Designing an antibody Fv against an N-acetyltransferase domain-containing protein

Target sequence: MDIEIRKMTLEDVESTIELCNICFEESTDIAFAKETFQKYSDDENHIYLVGLKGNKIVAHLKITIIPTIYGEMATYAILNHVCVHPDYRREHYGTHLLDAAMNICKGKNVHSVELWSKNFRTAAHALYKKYGFIPQDAAYFKKVLD

Starting Fv, with heavy chain (HC) and light chain (LC): VH: QVQLQQSGADLVRPGASVKLSCTASGFTLKDYDMHWVKQRPEQGLEWIGRIDPDKGSTKYAPKFQDKATLTADTSSNTAYLQLSSLTSEDTAVYYCGRGSNIDSWGQGTTLTVSS VL: DIVMTQSQKLMSTSVGDRVSITCKASQIVDIDLAWYQQKPGQSPKPLIYLANTRYTGVPDRFTGSGSGTDFTLTINNVQSDDLADYFCLQLQSDPYTFGAGTKLELK

This is the structural model for those sequences.
């Protein structure tokens, strides 16, 4: 049976964070996550998707849509926290979640979709390449601000 | 195979109550939210509410808050819609539906309220 | 309550035509919009969810578009099997609310 895919609601946040904490070995505070989600819930450029088997959240990703004024960098999107629950990892769930994300992006006139994945996540890299993502020849730089 | 089998057509008098059933096969009822929808030719489709069969929690459209009661029996894999204080306005086809996106629908139950 | 308006109650078409059925929300529903097909004597059949995503088995001649408040279901190369009522549904907020429907019939 295929998973159901829909937008995350406030009621889903706790379960979604628990999934993300398992998948990425994170310890996100649930109260903080709910507050942040609710604060930005009206912003159509922040789209949180959940994949459900029955009422159980088993997959997740976030889409961030970034409008731009630059011709070569027309509106694009970034995917974050792409994950499937370890006990439910099947080839089709990751693909179904990505299909929904691509359809949403197409409907919002997004030109390209990008993601970042840590080097050790080789299974995720295989999914992205098979799906059609092209590894980019570019460096990634991060500066923490205080 | 996912199926929702609803109870048969019913003819009832005004003022009575009725309990419509929706039995699931091919999936476990407690794992899915269950919805009920009313359809009349002139009024179209109206969402009545939903129930989480595992927790028993319910949500109703305001119009149906005092009309409808949703229950579920996970041991029989059956969801129920109870309608009270029936009037001619309750004459309609009632559907049950599965999941957040209502991705599967029962065949419908025709309810006729007539004196 | 969010009101979903399908301004065209009846549309006449011919086999092979392209038709567009519109649905407008009274408030922003973003992409929480579904489309259903219903034939006489049958229950609604799911077509599209998340505004533009087809359910498995739905022909690709059915396309959904729009976001926010204005949505369109487009049927390319209409077939006789496509003659039915079509409803939109918003799932952004409770209560869920349906459009009044658009009936597609032959000229």
């Amino acid at each position: 049976m295929d998973i159901e895919i829909r937008k995350m609601t406030l009621e889903d946040v706790e379960s979604t964070i628990e999934l993300c904490n398992i998948c990425f070995e994170e310890s996100t505070d649930i109260a903080f996550a709910k507050e942040t989600f609710q604060k930005y819930s009206d912003d159509e450029n922040h789209i949180y998707l959940v994949g459900l088997k029955g009422n159980k959240i088993v997959a997740h990703l976030k889409i961030t849509i970034i409008p731009t004024i630059y011709g070569e960098m027309a509106t694009y999107a970034i995917l974050n926290h792409v994950c499937v629950h370890p006990d439910y990892r099947r080839e089709h769930y990751g693909t179904h979640l990505l299909d929904a994300a691509m359809n949403i992006c197409k409907g919002k006139n997004v030109h390209s979709v990008e993601l970042w994945s840590k080097n050790f996540r080789t299974a995720a890299h295989a999914l992205y390449k098979k799906y059609g993502f092209i590894p980019q020849d570019a460096a990634y730089f991060k500066k923490v601000l205080d | 195979q996912v199926q929702l089998q609803q109870s048969g057509a019913d003819l009832v008098r005004p003022g009575a109550s009725v309990k419509l059933s929706c039995t699931a096969s091919g999936f476990t009822l407690k794992d899915y939210d269950m919805h009920w929808v009313k359809q009349r030719p002139e009024q179209g489709l109206e969402w009545i509410g939903r129930i989480d069969p595992d927790k028993g929690s319910t949500k109703y459209a305001p119009k149906f808050q005092d009309k409808a009661t949703l229950t579920a029996d996970t041991s029989s894999n059956t969801a129920y819609l109870q309608l009270s204080s029936l009037t001619s306005e309750d004459t309609a086809v009632y559907y049950c539906g599965r999941g957040s996106n209502i991705d599967s629908w029962g065949q419908g139950t025709t309810l006729t309220v007539s004196s | 309550d969010i009101v979903m308006t399908q301004s065209q109650k009846l549309m006449s078409t011919s086999v092979g035509d392209r038709v567009s059925i519109t649905c407008k929300a009274s408030q922003i529903v973003d992409i929480d919009l579904a489309w259903y097909q219903q034939k006489p004597g049958q229950s609604p059949k799911p077509l599209i969810y998340l505004a533009n995503t087809r359910y498995t088995g739905v022909p690709d001649r059915f396309t959904g578009s729009g976001s926010g408040t204005d949505f369109t279901l487009t049927i390319n190369n209409v077939q006789s099997d496509d003659l039915a009522d079509y409803f939109c549904l918003q799932l952004q907020s409770d209560p869920y609310t349906f459009g009044a429907g658009t009936k597609l019939e032959l000229k």

The site combines the target's N-terminal strand around Glu4 to Lys7, the turn at Gly54 and Asn55, and a helix carrying Asn103, Ile104 and Lys108. HC CDR-H1 meets the turn, CDR-H3 hydrogen bonds to the strand, and the LC spans strand and helix. Residues marked HC or LC belong to the antibody and are numbered sequentially along each chain; all others belong to the target.

Every structure and binding effect described here is computed, not measured. Each round modifies the current lead, initially the starting Fv, and is compared with it.

Round 1 makes HC Y32V, and the predicted outcome is a large loss of binding. HC Tyr32 lies against Gly54, where the absence of a side chain lets a ring approach the backbone closely. Valine probably cannot cover the same surface, although the variant has no reliable pose to inspect.

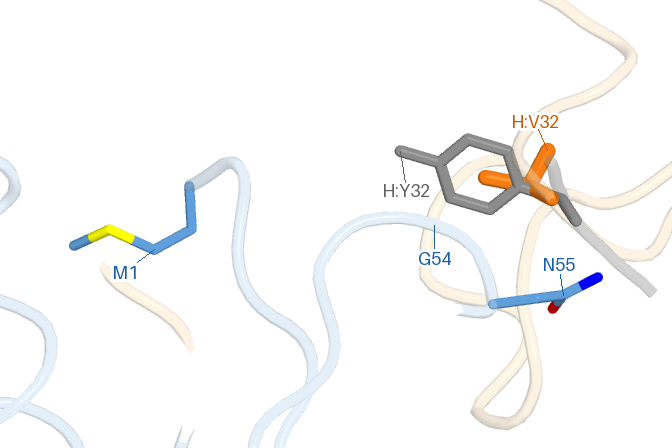
HC Y32V near target Gly54 and Asn55, with the old side chain gray, the new one orange and target residues blue, as in all close-ups. The close-ups each come from a single predicted structure, whose polar contacts are dashed; the text follows the consensus of the predictions, so the two can differ.

Round 2 tries LC N52S, and the model suggests that this variant binds far less strongly than the current lead. LC Asn52 rests on Asn103 and hydrogen bonds to its backbone. Serine is also polar but may be too short to do both; its placement is uncertain.

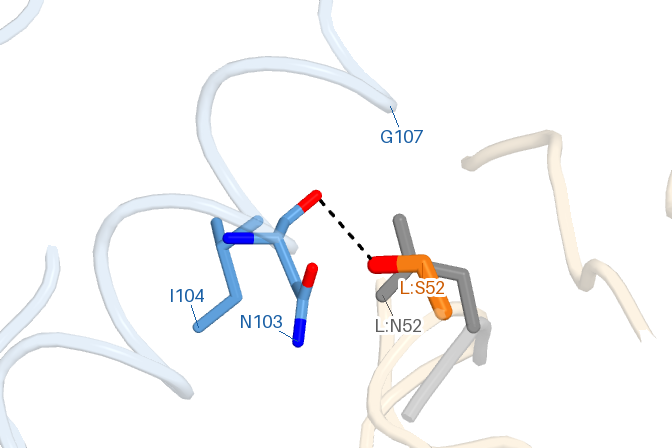
LC N52S beside target Asn103, Ile104 and Gly107.

In round 3, LC D30R gives what is predicted to be a much worse binder. LC Asp30 forms salt bridges with Lys7 and Lys108, while sitting close to the like charge of Glu44. Arginine might suit Glu44, but it would face the lysines with a positive charge. No dependable pose emerges, and the likely reading is that the lysines matter more.

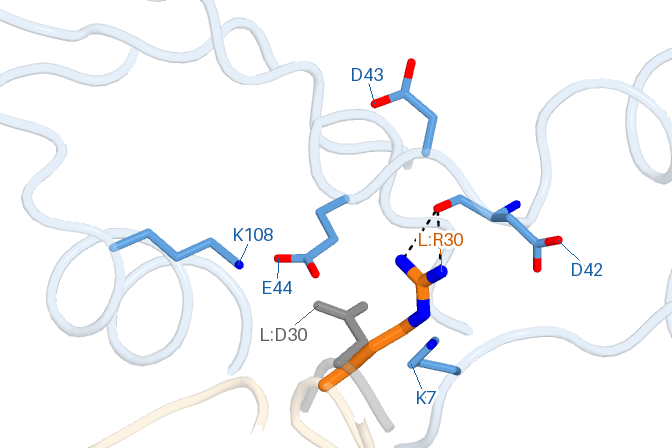
LC D30R among target Lys7, Glu44 and Lys108.

Round 4 introduces HC G99Y, and with it in the sequence, expected affinity is higher. HC Gly99 only grazes Glu4, whereas tyrosine packs against Glu4 and Gly54 and hydrogen bonds to the backbone of Leu52 and Gly54. Some hydrogen bonds go, from HC Asp33 to Asn55 and from HC Ser100 to Glu4 and Arg6, though both residues keep their backbone bonds. Filling the space between strand and turn apparently outweighs that cost. This variant becomes the current lead.

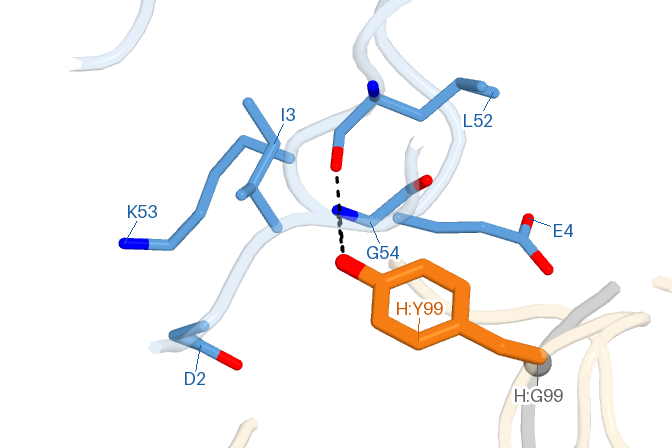
HC G99Y with target Glu4, Leu52 and Gly54.

Round 5 combines HC S100K with LC D30Y, D32R and Y49L. Judged against the current lead, the set confers greatly diminished binding in the model, with no trustworthy pose. In the lead, HC Ser100 makes a backbone hydrogen bond with Glu4, LC Tyr49 packs against Ile5, and both LC aspartates pair with Lys7. Removing those acids while adding positive charge is a plausible cause, but no single replacement can be blamed.

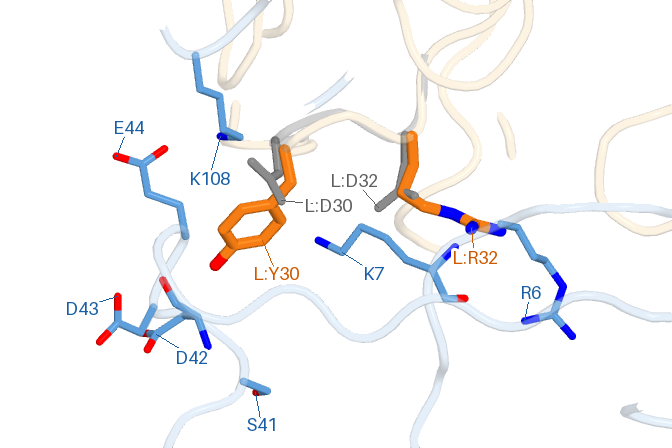
LC D30Y and D32R, overlaid on the earlier design's pose, near target Arg6, Lys7 and Lys108.

Round 6 makes HC D31E, whose computed outcome is no real change in binding. Either residue bonds to Asn55 backbone to backbone, which presumably makes side-chain length unimportant. A hydrogen bond also appears between HC Asp52 and Asn55, without evident benefit. The lead stays as it is.

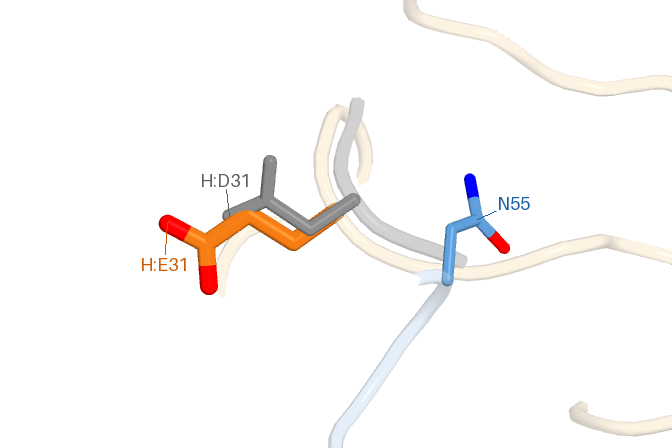
HC D31E beside target Asn55.

Round 7 tests HC D103R, and it seems from the prediction that this variant binds less strongly than the current lead. HC Asp103 hardly reaches Met1, while the longer arginine hydrogen bonds to the backbone of Met1 and Ile3. However, HC Tyr99 loses its bond to the Leu52 backbone, and HC Asn101 its bond to the Ile5 backbone. The new contacts may not repay those losses, and the replacement is not kept.

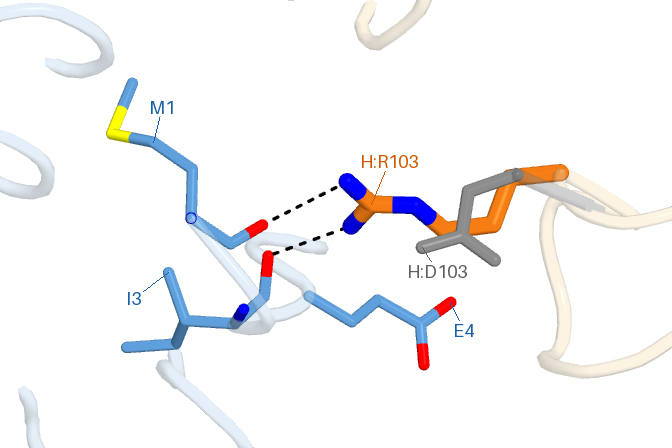
HC D103R near target Met1, Ile3 and Glu4.

In round 8, HC Y32N and N101K together with LC Y49H and N52Q yield a far worse predicted binder. In the lead, HC Tyr32 covers Gly54 and now also hydrogen bonds to Asp2, and HC Asn101 bonds to Glu4 and Ile5. LC Tyr49 and LC Asn52 lie against Ile5 and Asn103. The variant cannot be placed with confidence, and with turn, strand and helix contacts all altered, the cause cannot be isolated.

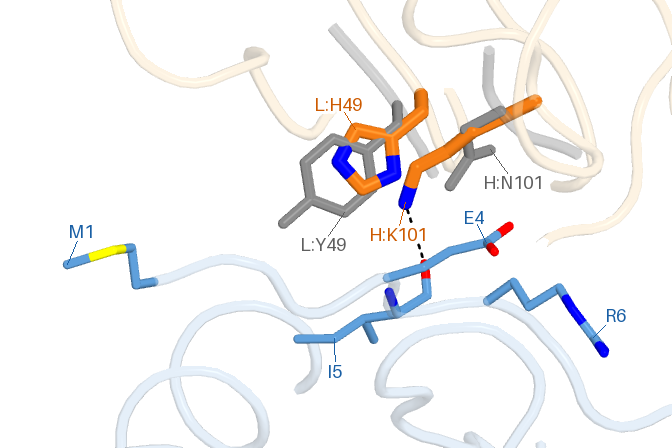
HC N101K and LC Y49H near target Glu4, Ile5 and Arg6.

Round 9 introduces HC Y99L, and expected affinity is then much lower. Leucine is hydrophobic but has neither the flat ring that meets Glu4 and Gly54 nor a hydroxyl to offer the backbone of the turn. No reliable pose is found. Since glycine also does worse than tyrosine, the position seems to reward tyrosine's particular shape and chemistry, not just bulk.

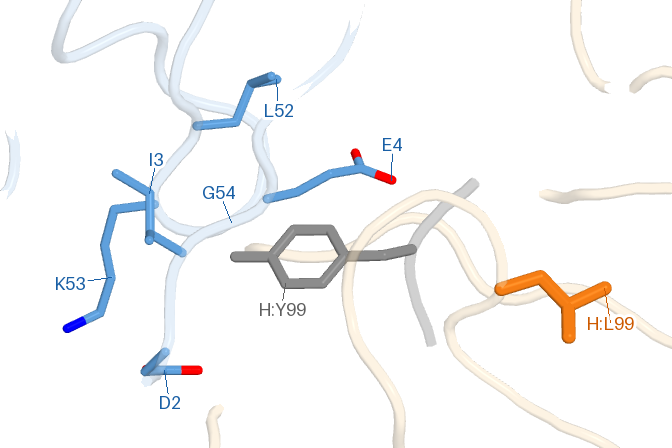
HC Y99L, overlaid on the earlier design's pose, with target Glu4, Leu52 and Gly54.

Round 10 tries HC Y32P, which confers sharply diminished predicted binding relative to the current lead. Proline still touches Gly54, and HC Asp52 gains a hydrogen bond to Asn55, but the tyrosine's bond to Asp2 is gone. As with valine, the smaller side chain probably covers less surface, and proline may also strain the loop.

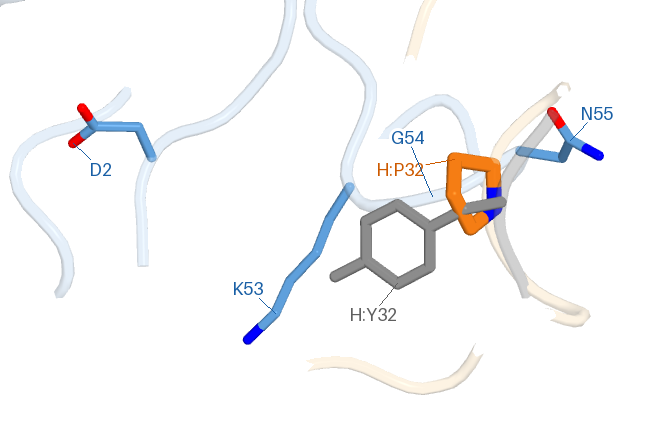
HC Y32P near target Asp2, Gly54 and Asn55.

Round 11 makes LC D32Q, and the predicted outcome is a large loss of binding. LC Asp32 packs against Lys7 and forms a salt bridge with it. Glutamine can hydrogen bond but is longer and neutral. The variant has no dependable pose, and the result suggests that polarity alone cannot stand in for the charge pair.

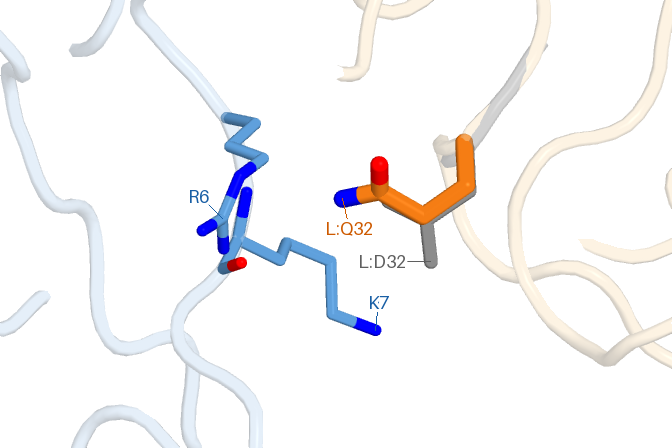
LC D32Q, overlaid on the earlier design's pose, beside target Arg6 and Lys7.

Round 12 tests HC D33T, and this variant appears in the model to bind more strongly than the current lead. Since round 4, HC Asp33 has held Asn55 only through its backbone. Threonine keeps that bond and restores side-chain hydrogen bonding, so a short, neutral hydroxyl seems to fit this turn better. HC D33T joins HC G99Y in the lead.

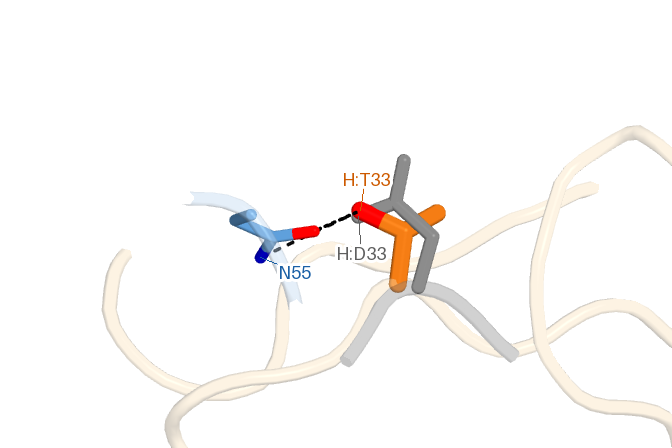
HC D33T beside target Asn55.

Round 13 returns to HC D103R, which on this background is predicted to be about as good a binder as the current lead. Arginine trades the aspartate's marginal contact with Met1 for a hydrogen bond to the Ile3 backbone, and HC Asn101 again loses its bond to Ile5. This time HC Tyr99 keeps its bond to Leu52, which may explain the difference from round 7. The lead is unchanged.

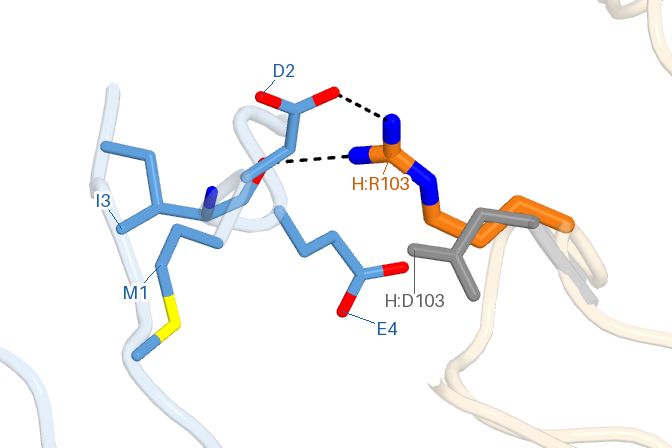
HC D103R with target Met1, Ile3 and Glu4.

Round 14 introduces LC Y49P, and with it, computed affinity is far lower. This framework tyrosine packs against Ile5, whereas proline makes no lasting contact. HC Asn101 gains packing against Glu4 but loses its bond to Ile5, and LC Thr53 loses its bond to Asn103. The ring likely both covers Ile5 and helps position neighboring loops.

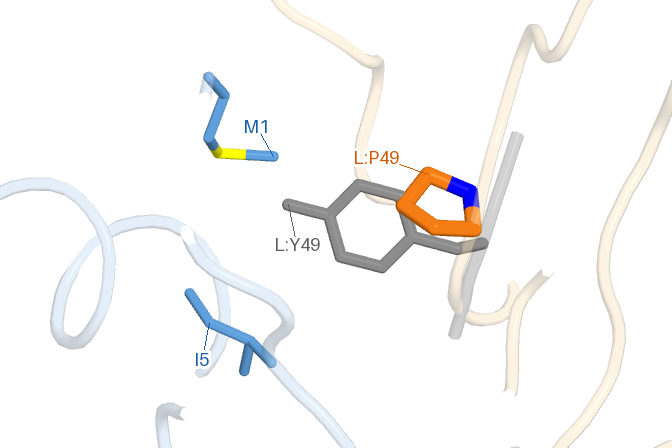
LC Y49P near target Met1 and Ile5.

Round 15 combines HC D31E and D103R with LC T53V and Y96R. Judged against the current lead, they confer improved predicted binding. HC Glu31 keeps the backbone bond with Asn55, and HC Arg103 reaches the Ile3 backbone while HC Asn101 loses its bond to Ile5. LC Val53 exchanges threonine's hydrogen bond to Asn103 for nonpolar packing against Ala100. Neither tyrosine nor arginine at LC 96 contacts the target steadily. The HC replacements gave no gain singly, which hints at the LC pair or the combination, but none can be credited individually. All are carried forward.

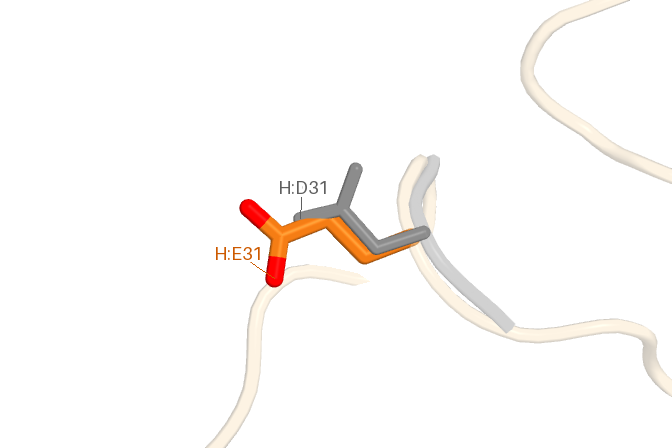
HC D31E, with no target residue close enough to be drawn.

This is the best design overall. It carries HC D31E, D33T, G99Y and D103R with LC T53V and Y96R, has a confidently modelled interface, and is predicted to bind far better than the starting Fv.

Final sequence: VH: QVQLQQSGADLVRPGASVKLSCTASGFTLKEYTMHWVKQRPEQGLEWIGRIDPDKGSTKYAPKFQDKATLTADTSSNTAYLQLSSLTSEDTAVYYCGRYSNIRSWGQGTTLTVSS VL: DIVMTQSQKLMSTSVGDRVSITCKASQIVDIDLAWYQQKPGQSPKPLIYLANVRYTGVPDRFTGSGSGTDFTLTINNVQSDDLADYFCLQLQSDPRTFGAGTKLELK

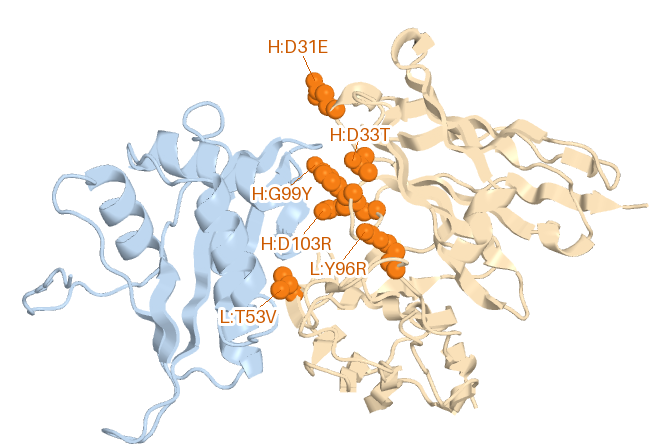
The final complex, with the target pale blue, the binder pale orange and side chains that differ from the start as orange spheres.

At the target's turn, the predictions favor tyrosines at HC 32 and HC 99 around Gly54, the latter also bonding to the backbone, and threonine at HC 33 for Asn55. HC 31 works through its backbone and accepts either acid. Along the strand they favor aspartates at LC 30 and LC 32 facing Lys7, with LC Asp30 also reaching Lys108, and tyrosine at LC 49 over Ile5. HC Ser100 and HC Asn101 supply backbone bonds to Glu4, though neither is tested alone. On the helix they favor asparagine at LC 52 against Asn103. Valine at LC 53 and arginines at HC 103 and LC 96 are supported only as part of a combination.

The changes to avoid, by these predictions, are replacing the interface tyrosines with smaller side chains, shortening LC Asn52, and neutralizing or reversing the charges that face the target's lysines.